# Designing a minibinder against a Treponema acyltransferase

The target is an acyltransferase from Treponema, or possibly one domain of it.

Target sequence: MFITFKRFILNRWLDLLPSSCFGYRRFILKMMNVKISKNAKVNSGFRIYGPGKIEIKDNAWIGQNVHIYTGGFVNVTICENVQVGPETIFNCLTHQVGSKDDRAGECIHHDLTVGKGTWIGCRSTILCSKIGSGCVIGAGSVVLEDVPENKLAAGNPAAVKKSYRK

Starting binder: SGFLEGMTAEDLIDWLKNYDDFEDVDFSDDLEDQLRELYDAVEDYAENGLDAFQDLYDVFMELFDLNADNEDVQSILGIVFTLGVPFN

Folding the sequences together gives this model.
């Protein structure tokens, strides 16, 4: 079965049980070919689109209604102790800005890594390839560019507001 | 046919006991009896099709509600139900 079609079907089963049944949701995610640690917790409403490889590492917490959009050969890694606020969107698909007659130009895909310990506030839109370790992304942010480690980034477009000590 | 084809209830229980996510779950005699009851309903559905689906659903919901205070057990019951009603 094509992984994209398998994920389309299995997205229907992710919410069979209440959000607190994390073990069930991890089981369905493994059937969707997600590599997920047994102590990661994914809440209800989680959706995966596209065939990209996804890994969710130790003690990651994924809030309600988080969506990940992937393409072929995309790798998405949510590292250890990452907390993702509800309704966050990760989109690994984009376009080069094209001509005035067709602004969505050549389709491109990129990987995504969210570094260890990062806290992403609710309703964030993550369009970059890398958020470093130990970051805080303010709620409602639109992150267009990579964020170096140990930063607070916030806004639309998100900008680094301060640096944290290690 | 499906994932459960050729398995006994004891095979399924043994598989669940060895699943990493549930290594710390207490598979008490009561839980194992509940899993056997659910598995019997799954087998009846497999044999009789839609005529037996309502009974499978009713058994699942009863056992799910019985275990309202234990999300790990609820997860295990959900896995058995899902394997018994395969996605297509």

Every structure and binding effect described here is predicted by computation rather than measured.

## Helix 4 and the target's aromatic residues

The first candidate swaps the binder's isoleucine 79 to phenylalanine and threonine 82 to tyrosine. Ile79 rests against target Tyr24 and Phe27, while Thr82 touches target Trp13 and hydrogen-bonds to Tyr24. Predicted binding is far weaker than for the starting design, our first running best. No reliable binding arrangement emerges, perhaps because the added rings crowd an already aromatic surface.

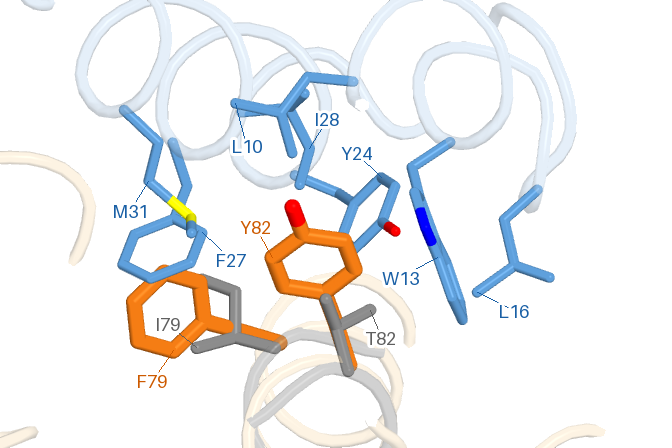
Isoleucine 79 to phenylalanine and threonine 82 to tyrosine, overlaid on the earlier pose, with old side chains gray, new ones orange and target residues, including Trp13, Tyr24 and Phe27, blue. These views use one predicted model apiece and draw its polar contacts as dashes; some don't hold up in repeat predictions, and the text doesn't count them.

Next come phenylalanine 64 to tyrosine and glycine 78 to threonine. Phe64, on helix 3, covers target Leu17, Pro18 and Cys21, and Gly78 grazes target Leu17 and Tyr24. The pair is computed to be highly unfavorable. The binder's placement becomes uncertain. Either burying a hydroxyl at 64 or adding a side chain at 78 could be responsible.

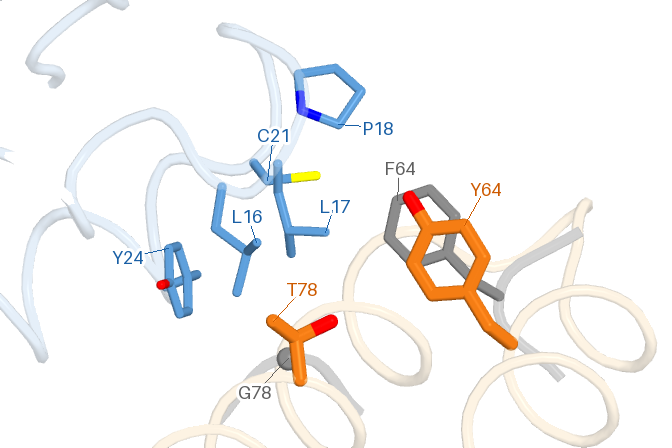
Phenylalanine 64 to tyrosine and glycine 78 to threonine, near target Leu17, Pro18, Cys21 and Tyr24.

## The ends of helix 4 and the acidic loop

At opposite ends of helix 4, glutamate 71 goes to tyrosine and proline 86 to valine. Glu71 touches target Ser20, while Pro86 has no consistent partner. These swaps are predicted to stabilize the complex, and the candidate becomes the running best. Tyr71 reaches target Ser20 and Cys21, and Val86 meets target Trp13. Binder Thr82 also settles against target Tyr24, though binder Phe87 loses target Ile9. Broader nonpolar coverage probably helps, but the credit cannot be divided between the swaps.

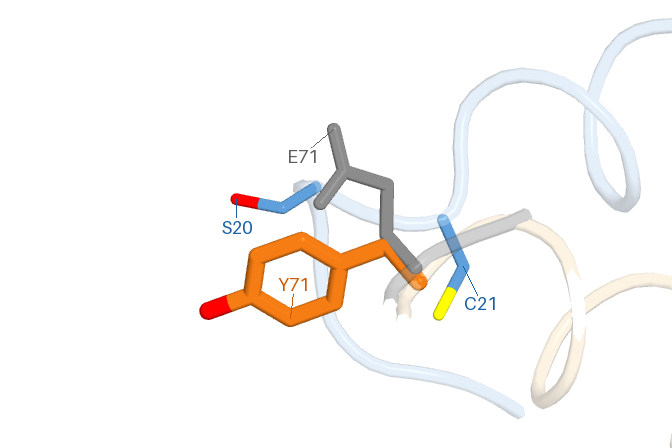
Glutamate 71 to tyrosine, beside target Ser20 and Cys21.

The following candidate combines aspartate 20 to methionine with glycine 78 to phenylalanine. Asp20 only brushes target Lys38, and Gly78 lies just within reach of target Leu17 and Tyr24. Affinity is expected to fall sharply. The model cannot place the binder with confidence. Glycine's faint contacts may mark a close approach of the backbone, with no room for a ring.

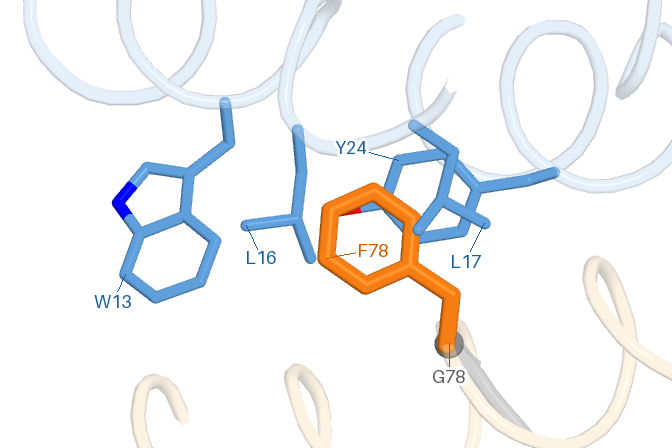
Glycine 78 to phenylalanine, overlaid on the earlier pose near target Trp13, Leu16, Leu17 and Tyr24.

Now glutamate 23 changes to arginine and serine 75 to glutamine. Glu23 forms a salt bridge with target Lys38. Ser75 nestles against target Gly23 and Tyr24, hydrogen-bonding to the latter's backbone. The combination is predicted to destabilize the complex severely, leaving no dependable pose. Arginine would put like charges together, and glutamine may be too long for serine's niche.

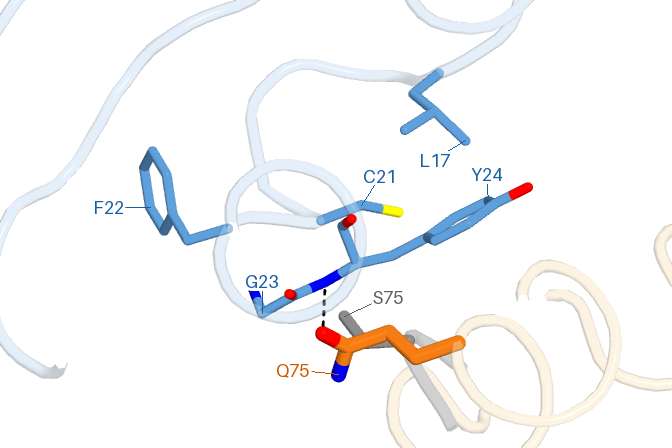
Serine 75 to glutamine, near target Cys21, Gly23 and Tyr24.

Another candidate takes isoleucine 79 to proline and valine 85 to aspartate. The old residues lean on target rings, Ile79 on Tyr24 and Phe27, and Val85 on Trp13. Predicted binding is much weaker, and the docking is unresolved. Proline lacks the backbone NH that a helix needs, while aspartate brings charge to a nonpolar contact, so either could do the damage.

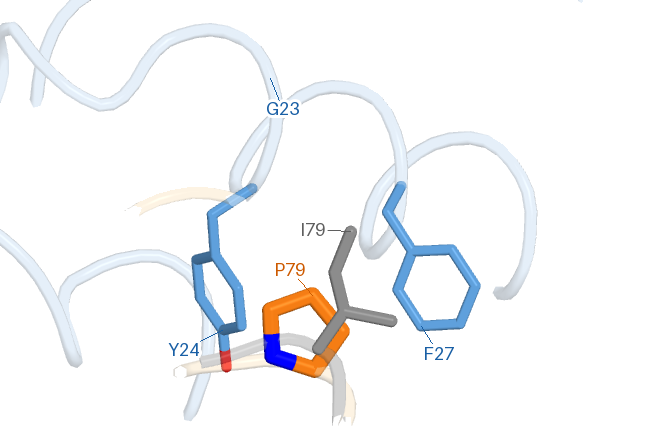
Isoleucine 79 to proline, overlaid on the earlier pose beside target Gly23, Tyr24 and Phe27.

## The binder's C-terminal face

Here the swaps are threonine 82 to valine and phenylalanine 87 to leucine. Thr82 contacts target Trp13 and Tyr24, with a hydrogen bond to the tyrosine, and Phe87 touches target Leu10 and Met31. Predicted binding is essentially unchanged, and the running best stays. Val82 keeps both neighbors without the hydrogen bond, while Leu87 keeps only Met31. Valine has nearly threonine's shape, which suggests that fit matters more than the hydroxyl at 82.

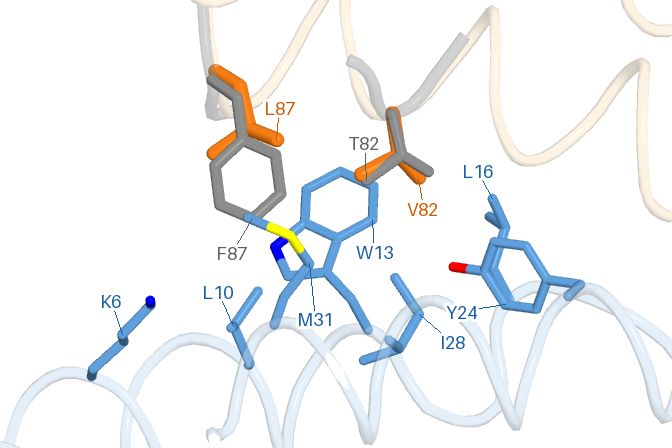
Threonine 82 to valine and phenylalanine 87 to leucine, among target Leu10, Trp13, Tyr24 and Met31.

A single swap follows, isoleucine 79 to serine, at the residue lying across target Tyr24 and Phe27. It is expected to reduce affinity greatly. No trustworthy pose remains, probably because a small polar side chain cannot cover those rings. With phenylalanine and proline also faring badly, albeit alongside other swaps, this site appears to want a medium-sized aliphatic residue that keeps the helix intact.

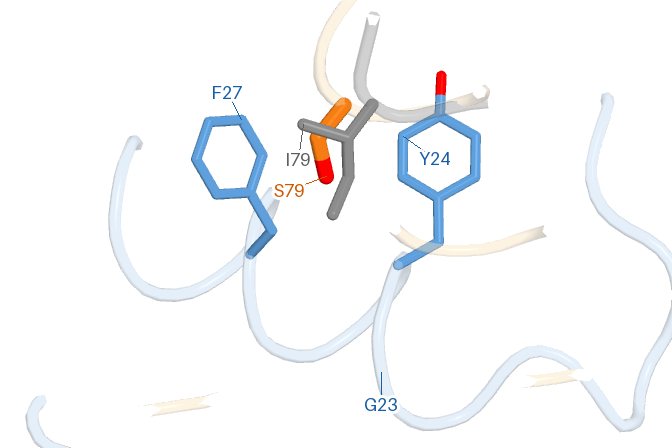
Isoleucine 79 to serine, facing target Gly23, Tyr24 and Phe27.

The next candidate swaps leucine 83 to tyrosine and phenylalanine 87 to tryptophan. Leu83 touches target Phe27, and Phe87 sits against target Leu10 and Met31. The result is computed to be unfavorable. Trp87 retains both partners, but Tyr83 no longer holds a consistent contact. That points tentatively to position 83, where a rigid ring may fit less well than leucine.

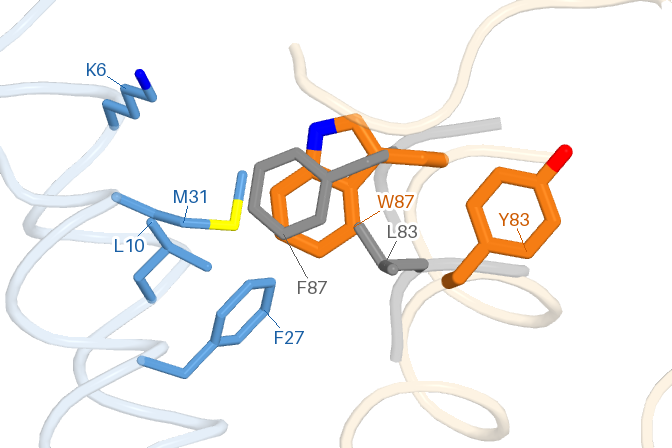
Leucine 83 to tyrosine and phenylalanine 87 to tryptophan, near target Leu10, Phe27 and Met31.

## The helices behind the interface

Glutamate 32 to leucine, on helix 2, is paired with methionine 61 to arginine, on helix 3. Neither old residue regularly meets the target. Predicted binding is stronger, so both swaps join the running best. The new residues do not engage the target either, and contacts leave the gain unexplained. An effect on the binder's own fold is possible.

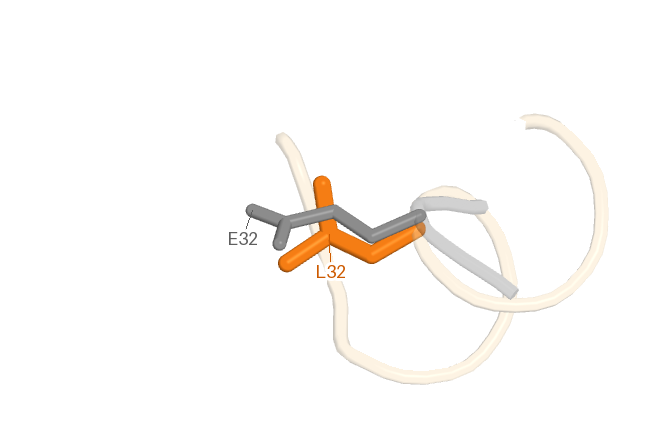
Glutamate 32 to leucine, with no target residue close enough to draw.

On helix 1, the binder's leucine 16 goes to phenylalanine, at another position without a lasting target contact. This swap is expected to enhance affinity and is carried forward. Phe16 itself stays clear of the target, but binder Tyr19 regains a contact with target Phe27 that it had in the starting design. The larger residue may help position the neighboring loop.

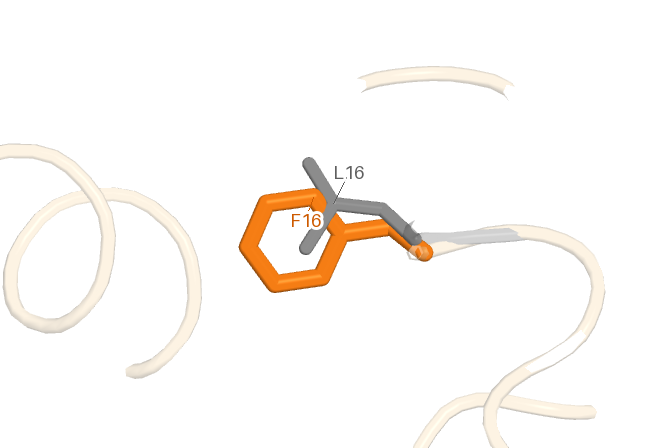
Leucine 16 to phenylalanine in the binder, with no target residue near enough to show.

## Position 78 and the target's leucines

The next swaps are glycine 78 to isoleucine and valine 85 to leucine. Gly78 now skims target Leu16, Leu17 and Tyr24, and Val85 touches target Trp13. Together they are predicted to destabilize the complex greatly, with no convincing placement. Valine to leucine is a modest change, so crowding at 78 is the likelier cause.

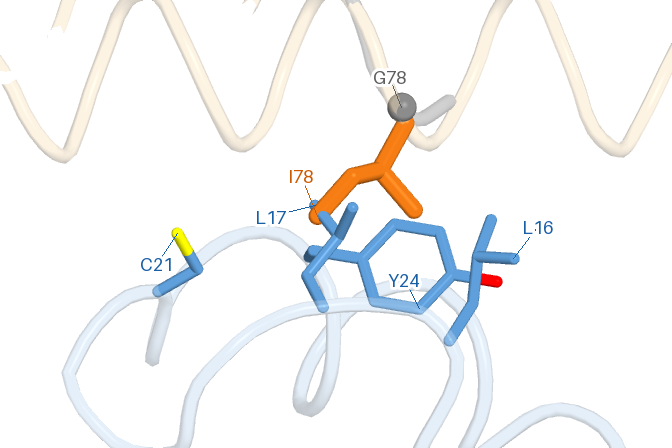
Glycine 78 to isoleucine, overlaid on the earlier pose among target Leu16, Leu17, Cys21 and Tyr24.

Tyrosine 19 to phenylalanine then accompanies glycine 78 to serine. Tyr19 contacts target Phe27 and Lys30 and hydrogen-bonds to the lysine, while Gly78 makes the same light contacts as before. Predicted binding is far weaker, and the pose is again uncertain. Phenylalanine cannot make that hydrogen bond, and even serine may be too large at 78. Every replacement of Gly78 fares badly, although none is tested alone.

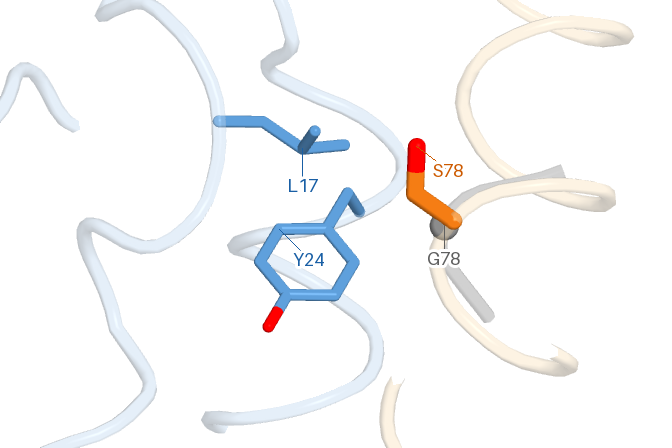
Glycine 78 to serine, next to target Leu17 and Tyr24.

## Charge and size across the interface

This candidate returns tyrosine 71 to glutamate and swaps phenylalanine 87 to leucine. Tyr71 lies against target Ser20 and Cys21, and Phe87 against target Leu10 and Met31. The pair is expected to reduce affinity. Glu71 still reaches both partners, but Leu87 loses its hold. Binder Leu83 picks up target Met31, while binder Phe81 loses target Trp13. Leu87 was tolerated alongside Val82, which hints that the ring at 71 matters, though the lost contacts at 87 may contribute.

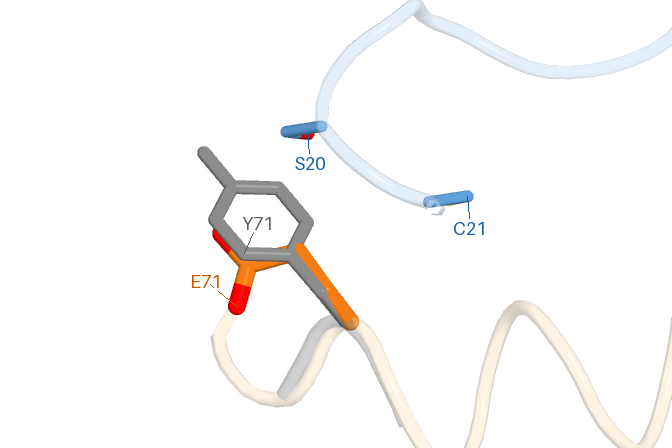
Tyrosine 71 to glutamate, beside target Ser20 and Cys21.

Glutamate 23 to serine comes with threonine 82 to glutamate. Glu23 pairs with target Lys38, and Thr82 fits against target Trp13 and Tyr24, hydrogen-bonding to the latter. These swaps are computed to be very unfavorable, and no clear docking survives. Serine gives up the salt bridge, while glutamate probably forces a long, charged side chain into a compact nonpolar site.

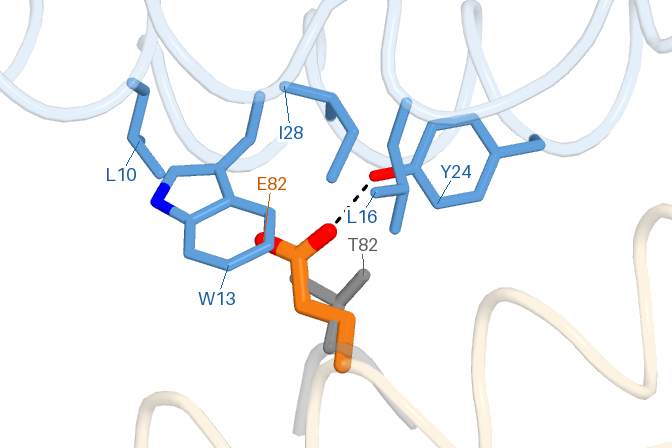
Threonine 82 to glutamate, surrounded by target Leu10, Trp13, Leu16, Tyr24 and Ile28.

Next, aspartate 20 goes to glutamate and phenylalanine 81 to arginine. Asp20 is marginally in touch with target Lys38, whereas Phe81 covers target Trp13 and Leu16. Predicted binding becomes much weaker. Glu20 does settle against Lys38, but Arg81 finds no regular partner. Binder Tyr19, Thr82 and Phe87 also lose their packing with target Phe27, Tyr24 and Leu10, respectively. Removing the ring at 81 probably loosens the wider interface.

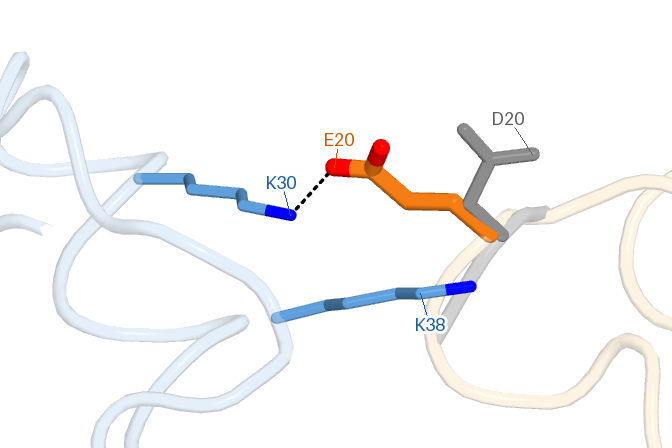
Aspartate 20 to glutamate, near target Lys30 and Lys38.

Tyrosine 71 to glutamate appears again, now with valine 86 to aspartate. Tyr71 touches target Ser20 and Cys21, and Val86 touches target Trp13. The candidate is predicted to destabilize the complex substantially. Glu71 keeps only Ser20, while Asp86 stays against Trp13 and hydrogen-bonds to it. Binder Leu83 gains target Met31, and binder Thr82 loses its packing with target Tyr24. The new hydrogen bond may not repay the cost of stripping water from a carboxylate, though the swap at 71 could share the blame.

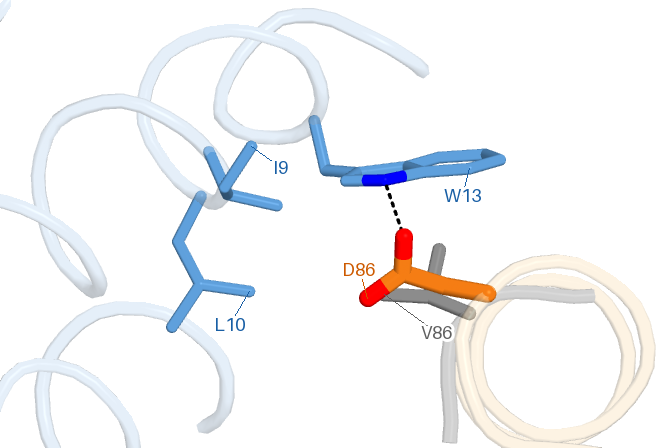
Valine 86 to aspartate, near target Ile9, Leu10 and Trp13.

Serine 75 to phenylalanine is combined with threonine 82 to valine. Ser75 tucks against target Gly23 and Tyr24, bonding to the tyrosine's backbone. Thr82 touches target Trp13 and Tyr24 and also hydrogen-bonds to that tyrosine. A large drop in affinity is expected, and the binder has no well-defined placement. Val82 was tolerated earlier, so suspicion falls on Phe75, which like glutamine probably overfills the site.

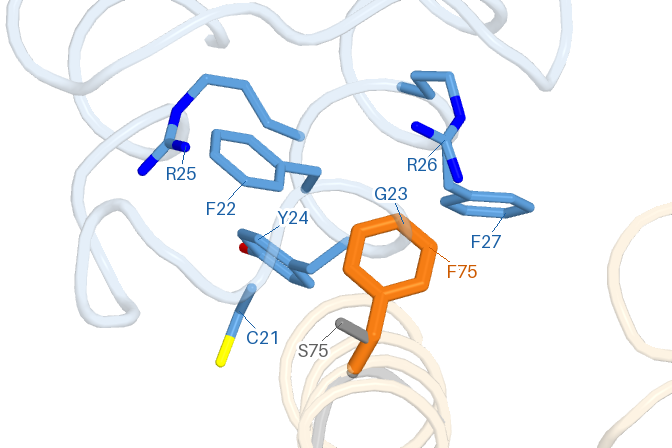
Serine 75 to phenylalanine, overlaid on the earlier pose near target Gly23, Tyr24, Arg26 and Phe27.

## What this target wants from a binder

The best design overall carries Phe16, Leu32, Arg61, Tyr71 and Val86. Its predicted binding is far stronger than the starting design's, and its interface is modelled with confidence.

Final binder: SGFLEGMTAEDLIDWFKNYDDFEDVDFSDDLLDQLRELYDAVEDYAENGLDAFQDLYDVFRELFDLNADNYDVQSILGIVFTLGVVFN

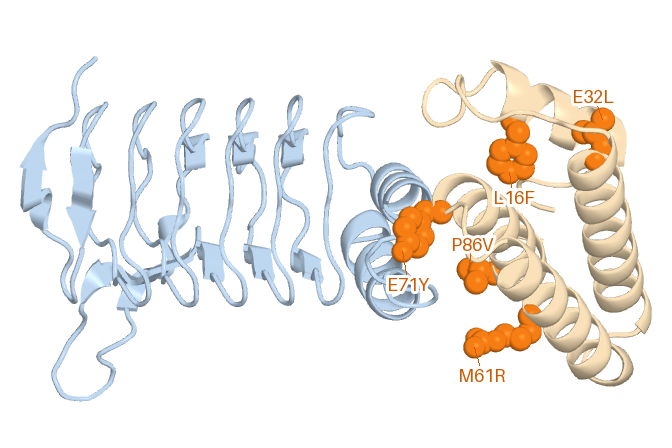
The final complex, with the target pale blue, the binder pale orange and side chains that differ from the start as orange spheres.

The predictions favor a closely fitted nonpolar face on binder helix 4. Ile79 and Leu83 supply aliphatic cover for target Phe27, with Ile79 also meeting Tyr24. Binder Phe81, Val85, Val86 and a compact threonine or valine at 82 gather around target Trp13. At the edges, binder Tyr71 covers target Ser20 and Cys21, binder Phe64 covers target Leu17 and Pro18, and binder Phe87 covers target Leu10 and Met31.

Where the helix passes close to target Gly23 and Tyr24, the predictions favor small residues: hydrogen-bonding Ser75 and bare Gly78. In the binder's loop, the favored design keeps Asp21 paired with target Arg26 and Lys30, Glu23 with target Lys38, and Tyr19 hydrogen-bonded to target Lys30. Its Trp15 and Phe22 add contacts with target Phe27 and Gly23, though these two positions and Asp21 are never varied. Positions away from the target, such as binder 16, can also improve predicted binding.

The predictions argue against added bulk at binder positions 75 and 78, rings at 79, 82 and 83, charges facing target Trp13, and loss of the acid at binder position 23. Most of these warnings rest on paired swaps. The clearest, from a swap made alone, is against replacing Ile79 with a small polar residue.